The target was the invasion associated locus B (IalB) protein from an unclassified Pseudovibrio.

Target sequence: MGLFGSAYKFARRVRVQTLVFLACSLVMTPGFVQDATAGASFWQTKCEGVSREASGLRCVAVQTISLKKSKKLLFKFEVVAPPSNRKPYLLIQGPLGIHLSAGWQLFLDEKLQETLPINTCDARGCFSSKQLNADLLRSWSKGSKLMIKFAPSPGKEQIVDIPLQGFGKALNAIR

Starting minibinder sequence: MEALEFKLKGVDVTVYFDPEEKKVLRVEIEIGEDSPAFENDELMRKLIDEAADIVDEFIEEEAKQ

Here is the predicted structure of the unmutated complex.
Amino acid sequence: MGLFGSAYKFARRVRVQTLVFLACSLVMTPGFVQDATAGASFWQTKCEGVSREASGLRCVAVQTISLKKSKKLLFKFEVVAPPSNRKPYLLIQGPLGIHLSAGWQLFLDEKLQETLPINTCDARGCFSSKQLNADLLRSWSKGSKLMIKFAPSPGKEQIVDIPLQGFGKALNAIR
Amino acid sequence: MEALEFKLKGVDVTVYFDPEEKKVLRVEIEIGEDSPAFENDELMRKLIDEAADIVDEFIEEEAKQ
């Protein structure tokens, strides 16, 4: 016996494959930009810890954008509250096989906010990070959506919408 | 690396573990649904430990094969 009641009778086992990404053949199509069909909030809030070995919690407000049919991850947009100082920072994970020098062009309510360089890529995707200040967080909490514009290949452009509905509540929950 | 997803005391939990080393690596708790009620770090840590214990037992049972 070793069950703690029925706490996990609906458990779902998932294999997390971190190194089985398609390295170079991301195909740009207009169908990549799909709405998150979730109803209430587009932002999930999570806290994580290492069992029995960690006392500090790392909390995030996260939105993921996936391809509608394949469920393959396209973008992961995380605002992270680190356990050490609670100063939120942004992590963006985007697709491999893109024109890197274009970076992530970030728009707030259709106005260009800034272009983030792509810092590093690995088998999971390409990543950027940015320290967030109070003014920026306030503007995102009052805004309607962010957009990321990027170059799937030289001379091409694609835009992904990141709705901000629910962001303010998610931010308050993690800090 | 593998994960188990389940509800524990009404909270969505994901536990990541290494099936070869038979070791829990980390626990994630979704807090958005009950955010005001989950402001207490002590309660979250207790839930994390409980979730890890459940998965430790799952790993031990599977190892009997």

All structures and all shifts in binding described here were computed, and none was checked by experiment.

E28R/I31L changed the binder's third strand. E28 had sat near the like charge of target E48, while I31 had hydrogen-bonded to the backbone of target T45 and rested against T45, C47 and A173. The calculation disfavored the variant, and the starting design remained the parent sequence. No reliable bound structure emerged, and the effects of the two edits could not be separated.

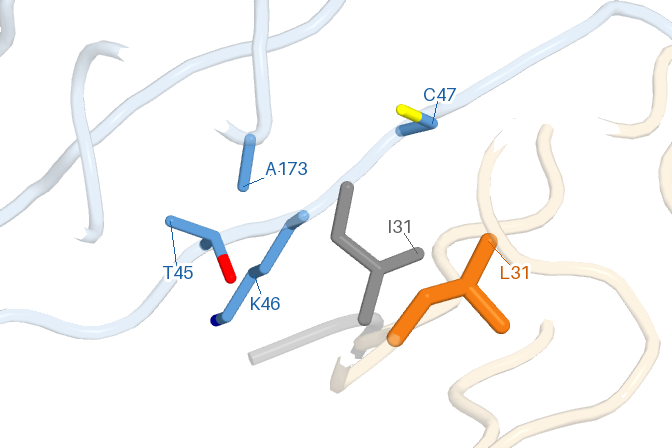
I31L overlaid on the earlier pose near target T45, K46, C47 and A173, with the old side chain gray, the new one orange and target residues blue. These views use one predicted model apiece and draw its polar contacts as dashes; some don't hold up in repeat predictions, and the text doesn't count them.

I31M/I54M replaced the same strand isoleucine along with I54, which had touched target A7 from the binder's helix. This pair was predicted to impair binding and was dropped. The pose was again uncertain. Flexible methionines may have filled these spaces less well than branched isoleucines, but neither edit could be blamed individually.

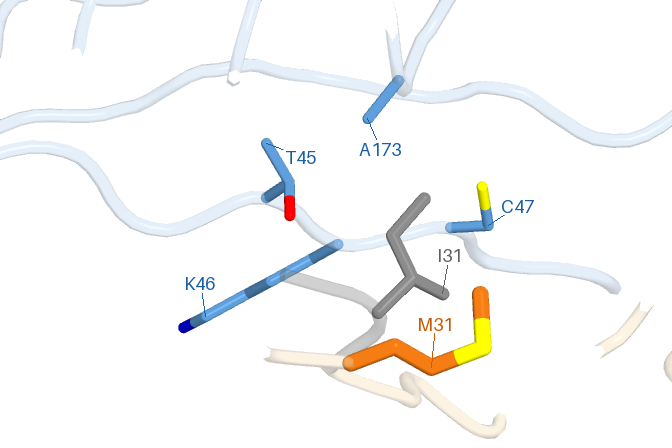
I31M overlaid on the earlier pose, with target T45, K46, C47 and A173.

E28R alone reversed the binder's charge beside target E48. The variant was disfavored by the calculation and set aside. With no dependable pose, there were no contacts to explain why. An arginine might have been expected to pair with E48, but the positive target K46 lay on the same strand and may have opposed it.

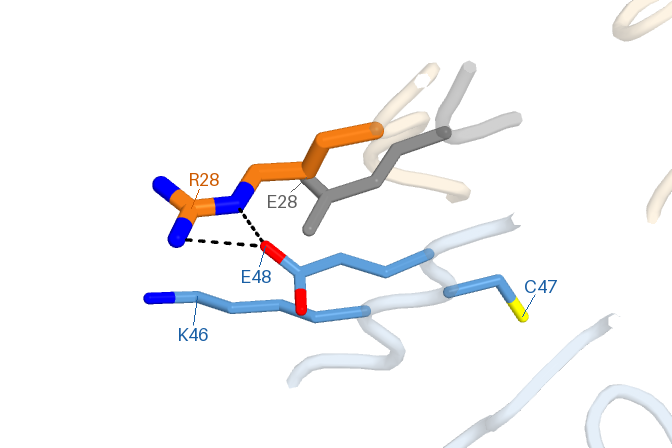
E28R with target K46, C47 and E48.

M44S shortened a binder helix residue that had rested on target C47 and L57. It was predicted to improve binding greatly and became the parent sequence. The serine only grazed L57, but the binder's third strand gained contacts: I29 with target C47, and E30 and I31 with target K46. The methionine had probably been too bulky, and removing it may have let the strand settle against the target.

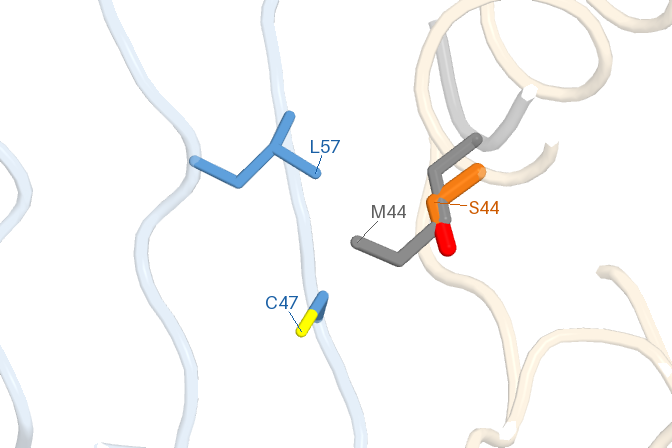
M44S with target C47 and L57.

R45Q altered the next helix position, where the arginine had only brushed target G56 and L57. The calculation favored this edit, and it joined M44S in the parent sequence. The glutamine lay lightly against target V50 through E53 and L57. Elsewhere, binder D41 gained a salt bridge to target R86, and binder R26 took over from E28 in pressing against target E48. A shorter, neutral side chain may have been easier to accommodate near the loop carrying target R52.

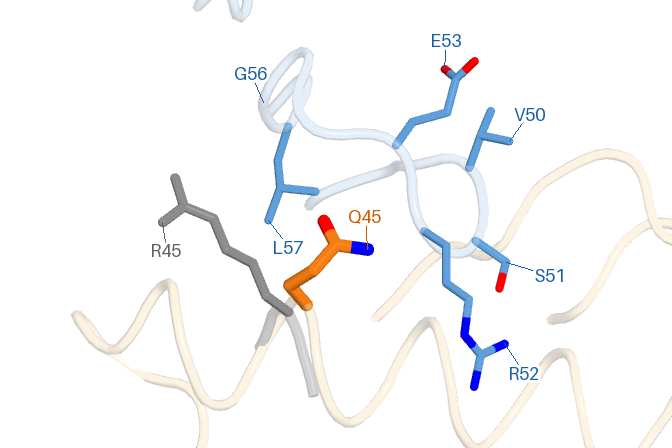
R45Q with target V50, S51, R52, E53, G56 and L57.

K7R/L25R placed arginines on the binder's first and third strands. K7 had made no lasting target contact, and L25 had just reached target V50. Binding was predicted to suffer, so neither edit was kept. R7 still had no steady partner and R25 still only skimmed V50, while binder E28 regained contact with target E48. These contacts did not explain the decline.

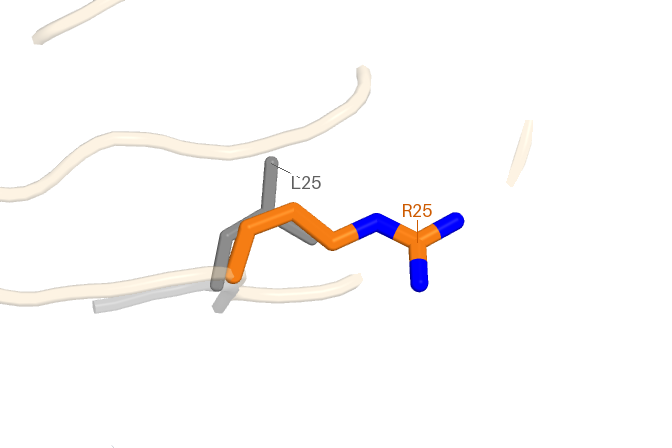
L25R, with no target residue close enough to be drawn.

F58D put an acid in place of a binder helix phenylalanine that had lain against target R13. The calculation strongly disfavored it, and the parent sequence was retained. The aspartate made only glancing contact with target F4 and A7. Farther away, binder I29 lost its contact with target C47, as did binder I48 with target L57. The ring had probably supplied a broad nonpolar surface that helped seat the binder, which a small charged group could not provide.

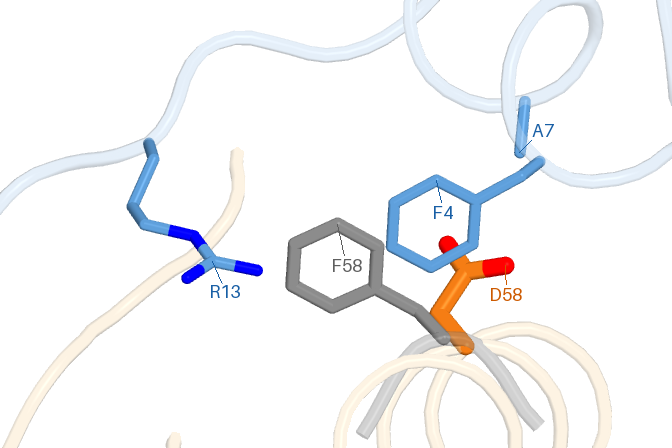
F58D with target F4, A7 and R13.

A52D introduced a charge at a binder helix position where alanine had lightly touched target S51. A large impairment of binding was predicted, and the edit was discarded. The complex could not be modelled reliably, so the cause remained uncertain. There may have been too little room or water for a carboxylate, even with the positive target R52 nearby.

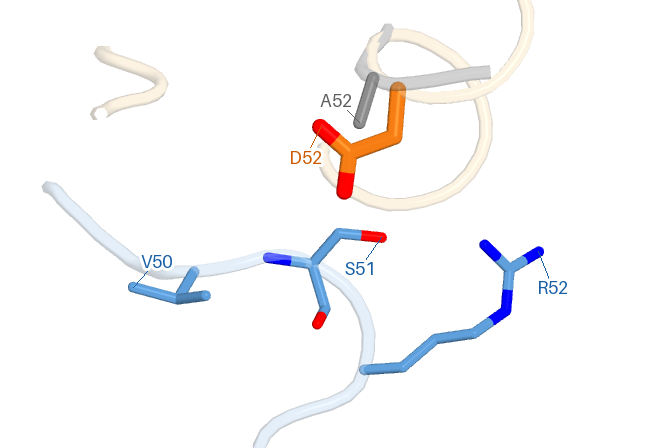
A52D overlaid on the earlier pose, with target V50, S51 and R52.

I54F enlarged a binder helix residue that, in the parent sequence, had leaned on target F4. The variant was disfavored by the calculation and was not carried forward. The new ring reached both F4 and Y8 of the target, but binder I29 lost target C47 and binder D41 lost its salt bridge to target R86. The extra bulk may have shifted the binder, trading distant contacts for a local one. A preference for isoleucine's shape would also fit the earlier variant containing I54M.

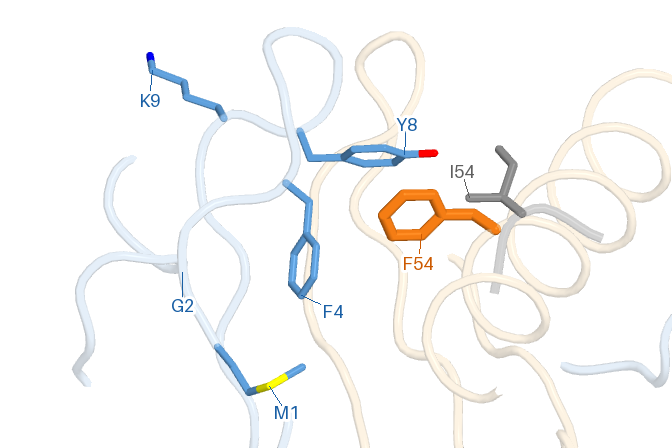
I54F with target M1, G2, F4, Y8 and K9.

Y16E changed the binder's second strand, where the tyrosine had covered target V16. It was predicted to impair binding severely and was rejected. The glutamate found no steady partner, and a salt bridge gained between binder E2 and target R15 did not compensate. The likely cost was the loss of an aromatic surface against the nonpolar valine.

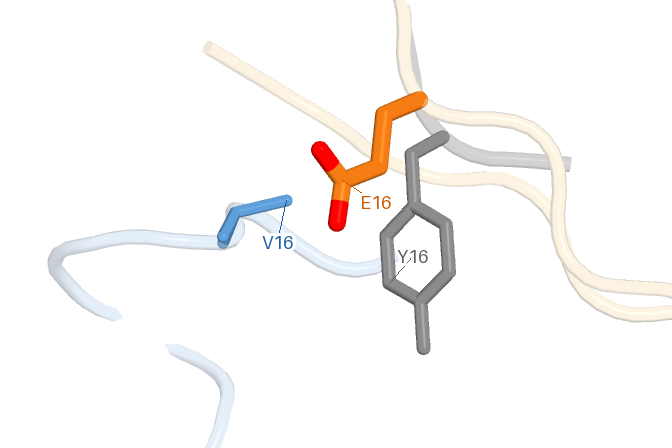
Y16E with target V16.

E28I removed the charge from a binder strand residue that by now lay along target K46 and formed a salt bridge with it, while remaining near target E48. The calculation disfavored this by a wide margin, and E28 stayed. The isoleucine touched both K46 and E48 but could pair with neither charge, and binder I31 lost contact with target A173. Taken with E28R, this suggested that an acid suited the site, probably because K46 mattered more here than repulsion from E48.

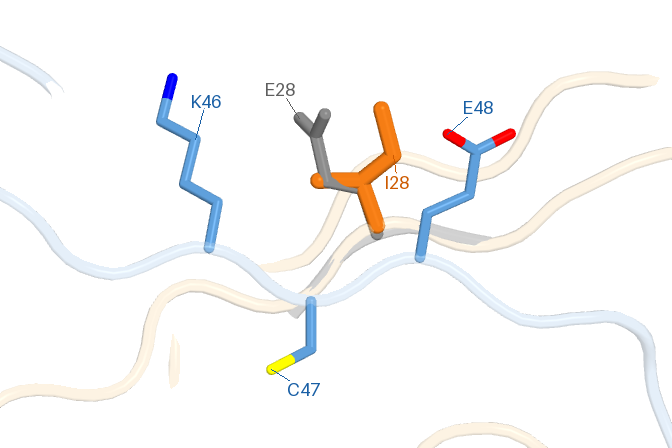
E28I with target K46, C47 and E48.

D49N neutralized a binder helix aspartate that had rested against target R52 and hydrogen-bonded to its backbone. Predicted binding was essentially unchanged, and the parent sequence stood. The asparagine preserved both interactions, suggesting that this position needed a short hydrogen-bonding side chain more than a negative charge.

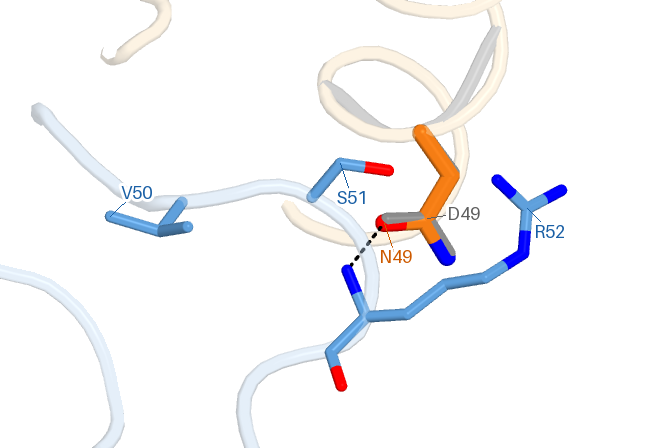
D49N with target V50, S51 and R52, the old binder overlaid on the new pose.

D41V/L43D edited the start of the binder's helix. D41 had formed a salt bridge with target R86, whereas L43 had no persistent target contact. The pair was predicted to improve binding, and both edits entered the parent sequence. V41 nestled among target L57, R86, I174 and R175 and formed a backbone hydrogen bond with R175, while D43 stayed clear of the target. In the preceding binder loop, G32 gained a hydrogen bond to target K169 and E33 met target F42. Binder E28 moved from target K46 to E48, giving up its salt bridge, and binder I31 lost target C47. Nonpolar contact around V41 was a plausible source of the gain, although neither edit was tested alone.

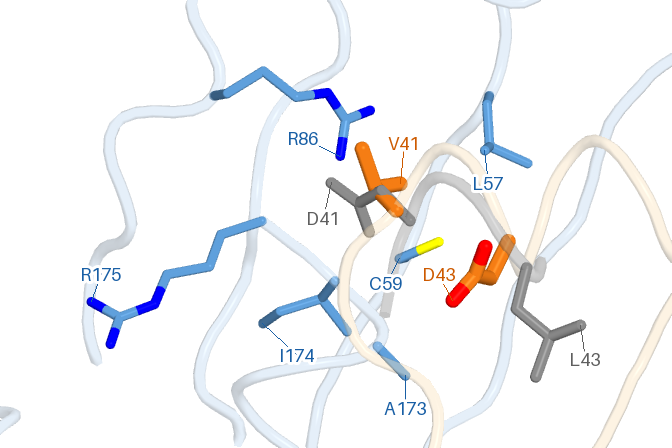
D41V/L43D with target L57, C59, R86, A173, I174 and R175, the old binder overlaid on the new pose.

R26N shortened a residue on the binder's third strand that had lain against target E48 and formed a salt bridge with it. The calculation showed no clear preference, so R26 was kept. The asparagine hydrogen-bonded to E48 instead, while binder I54 and F58 lost interactions with target Y8. A neutral polar partner for E48 seemed to serve about as well as a charged one.

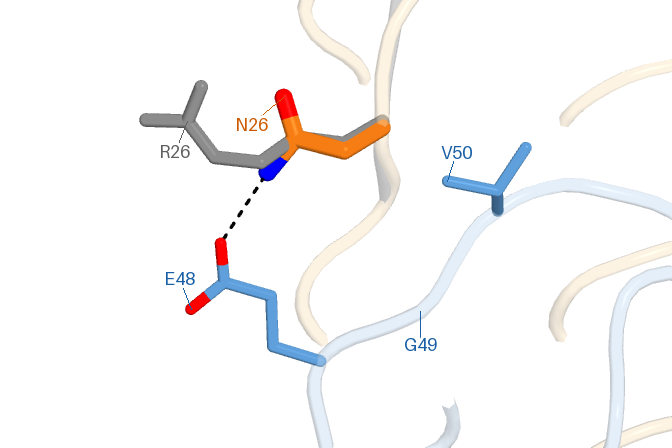
R26N with target E48, G49 and V50.

A3Y/N40R changed two binder residues that had bonded to the target through their backbones: A3, on the first strand, with target V14, and N40, in the loop before the helix, with target N172. The variant was predicted to impair binding and went no further. Y3 kept its bond and added contact with target V14 and V16. R40 lost its bond and only grazed target N172, A173 and R175, while binder G32 and E33 released target K169 and E33 left target F42. Disruption of the loop may have outweighed the tyrosine's added contact, though the edits were not separated.

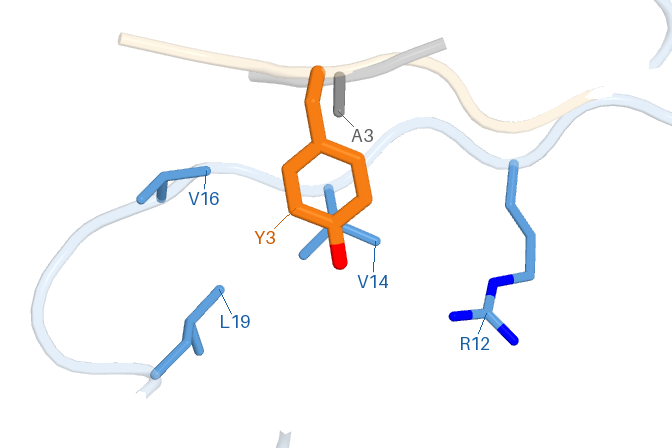
A3Y with target R12, V14, V16 and L19.

V27D/S35W replaced binder V27, whose backbone had paired with target G49 on the third strand, and binder S35, a loop residue hydrogen-bonded to target K169. The pair was heavily disfavored by the calculation and abandoned. No trustworthy pose was obtained. Aspartate generally suits strands poorly, and tryptophan could have crowded the loop, so either or both may have been responsible.

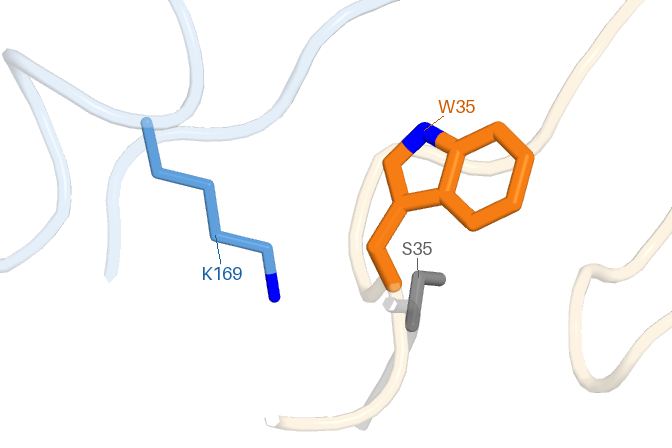
S35W overlaid on the earlier pose, with target K169.

A37T slightly enlarged a binder loop residue that had been in marginal contact with target K169. It made little difference to predicted binding and was not adopted. The threonine touched K169 just as lightly, suggesting room for a small substitution. Binder I54 and F58 lost their hydrogen bonds to target Y8, as they had with R26N, so those bonds appeared dispensable.

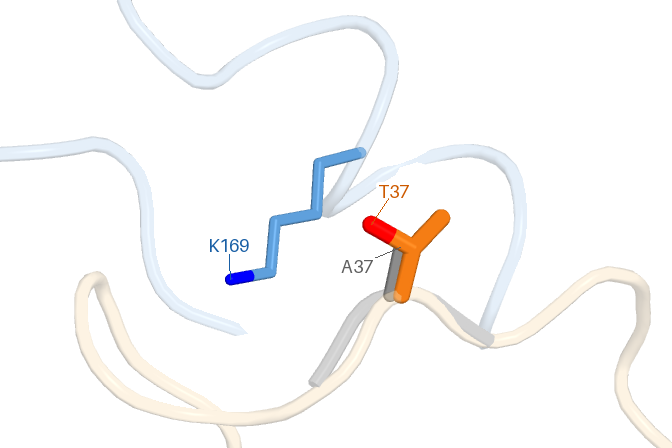
A37T with target K169.

I31L, this time alone, changed the binder strand residue that rested on target T45 and paired with its backbone. The calculation disfavored it, leaving the parent sequence in place. Leucine kept both interactions with T45, but binder G32 lost its hydrogen bond to target K169, E33 lost target F42, and S44 lost its hydrogen bond to the backbone of target A173. Isoleucine's branching close to the backbone probably helped position the adjoining loop, consistent with both earlier variants that replaced it.

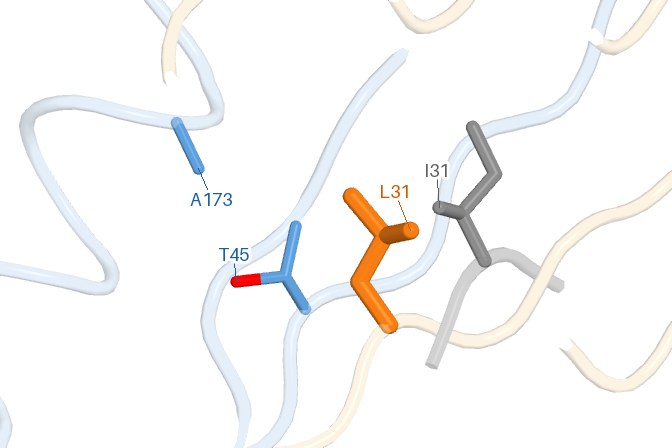
I31L with target T45 and A173.

The best design overall carried D41V/L43D/M44S/R45Q. It was predicted to bind far better than the starting design, with a confidently modelled interface.

Final sequence: MEALEFKLKGVDVTVYFDPEEKKVLRVEIEIGEDSPAFENVEDSQKLIDEAADIVDEFIEEEAKQ

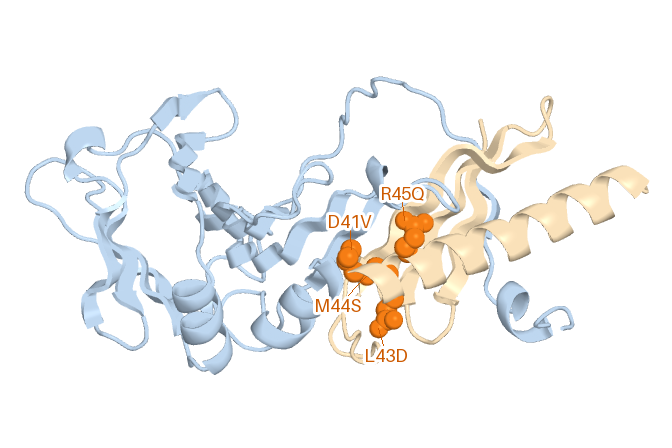
The final complex, with the target pale blue, the binder pale orange and the side chains that differ from the start as orange spheres.

The predictions favored a binder that paired its backbone with two stretches of the target. Binder M1, A3 and E5 bonded to target V16, V14 and R12, while binder V27, I29 and I31 bonded to target G49, C47 and T45. Around these pairings, the calculation preferred isoleucine at binder position 31, glutamate at 28, an aromatic ring at 16 against target V16, and I54 and F58 beside the region around target A7 and Y8.

On the binder's helix, the largest predicted gain came from a small serine at 44. Neutral glutamine was favored at 45, and valine at 41, tested only together with D43, fitted against target L57 and I174. Positions 26 and 49 tolerated neutral hydrogen-bonding side chains facing target E48 and R52. The predictions argued against acids at binder positions 16, 52 and 58, more bulk at 44 or 54, and edits that pulled the binder's loop at 32–40 away from target K169 and N172.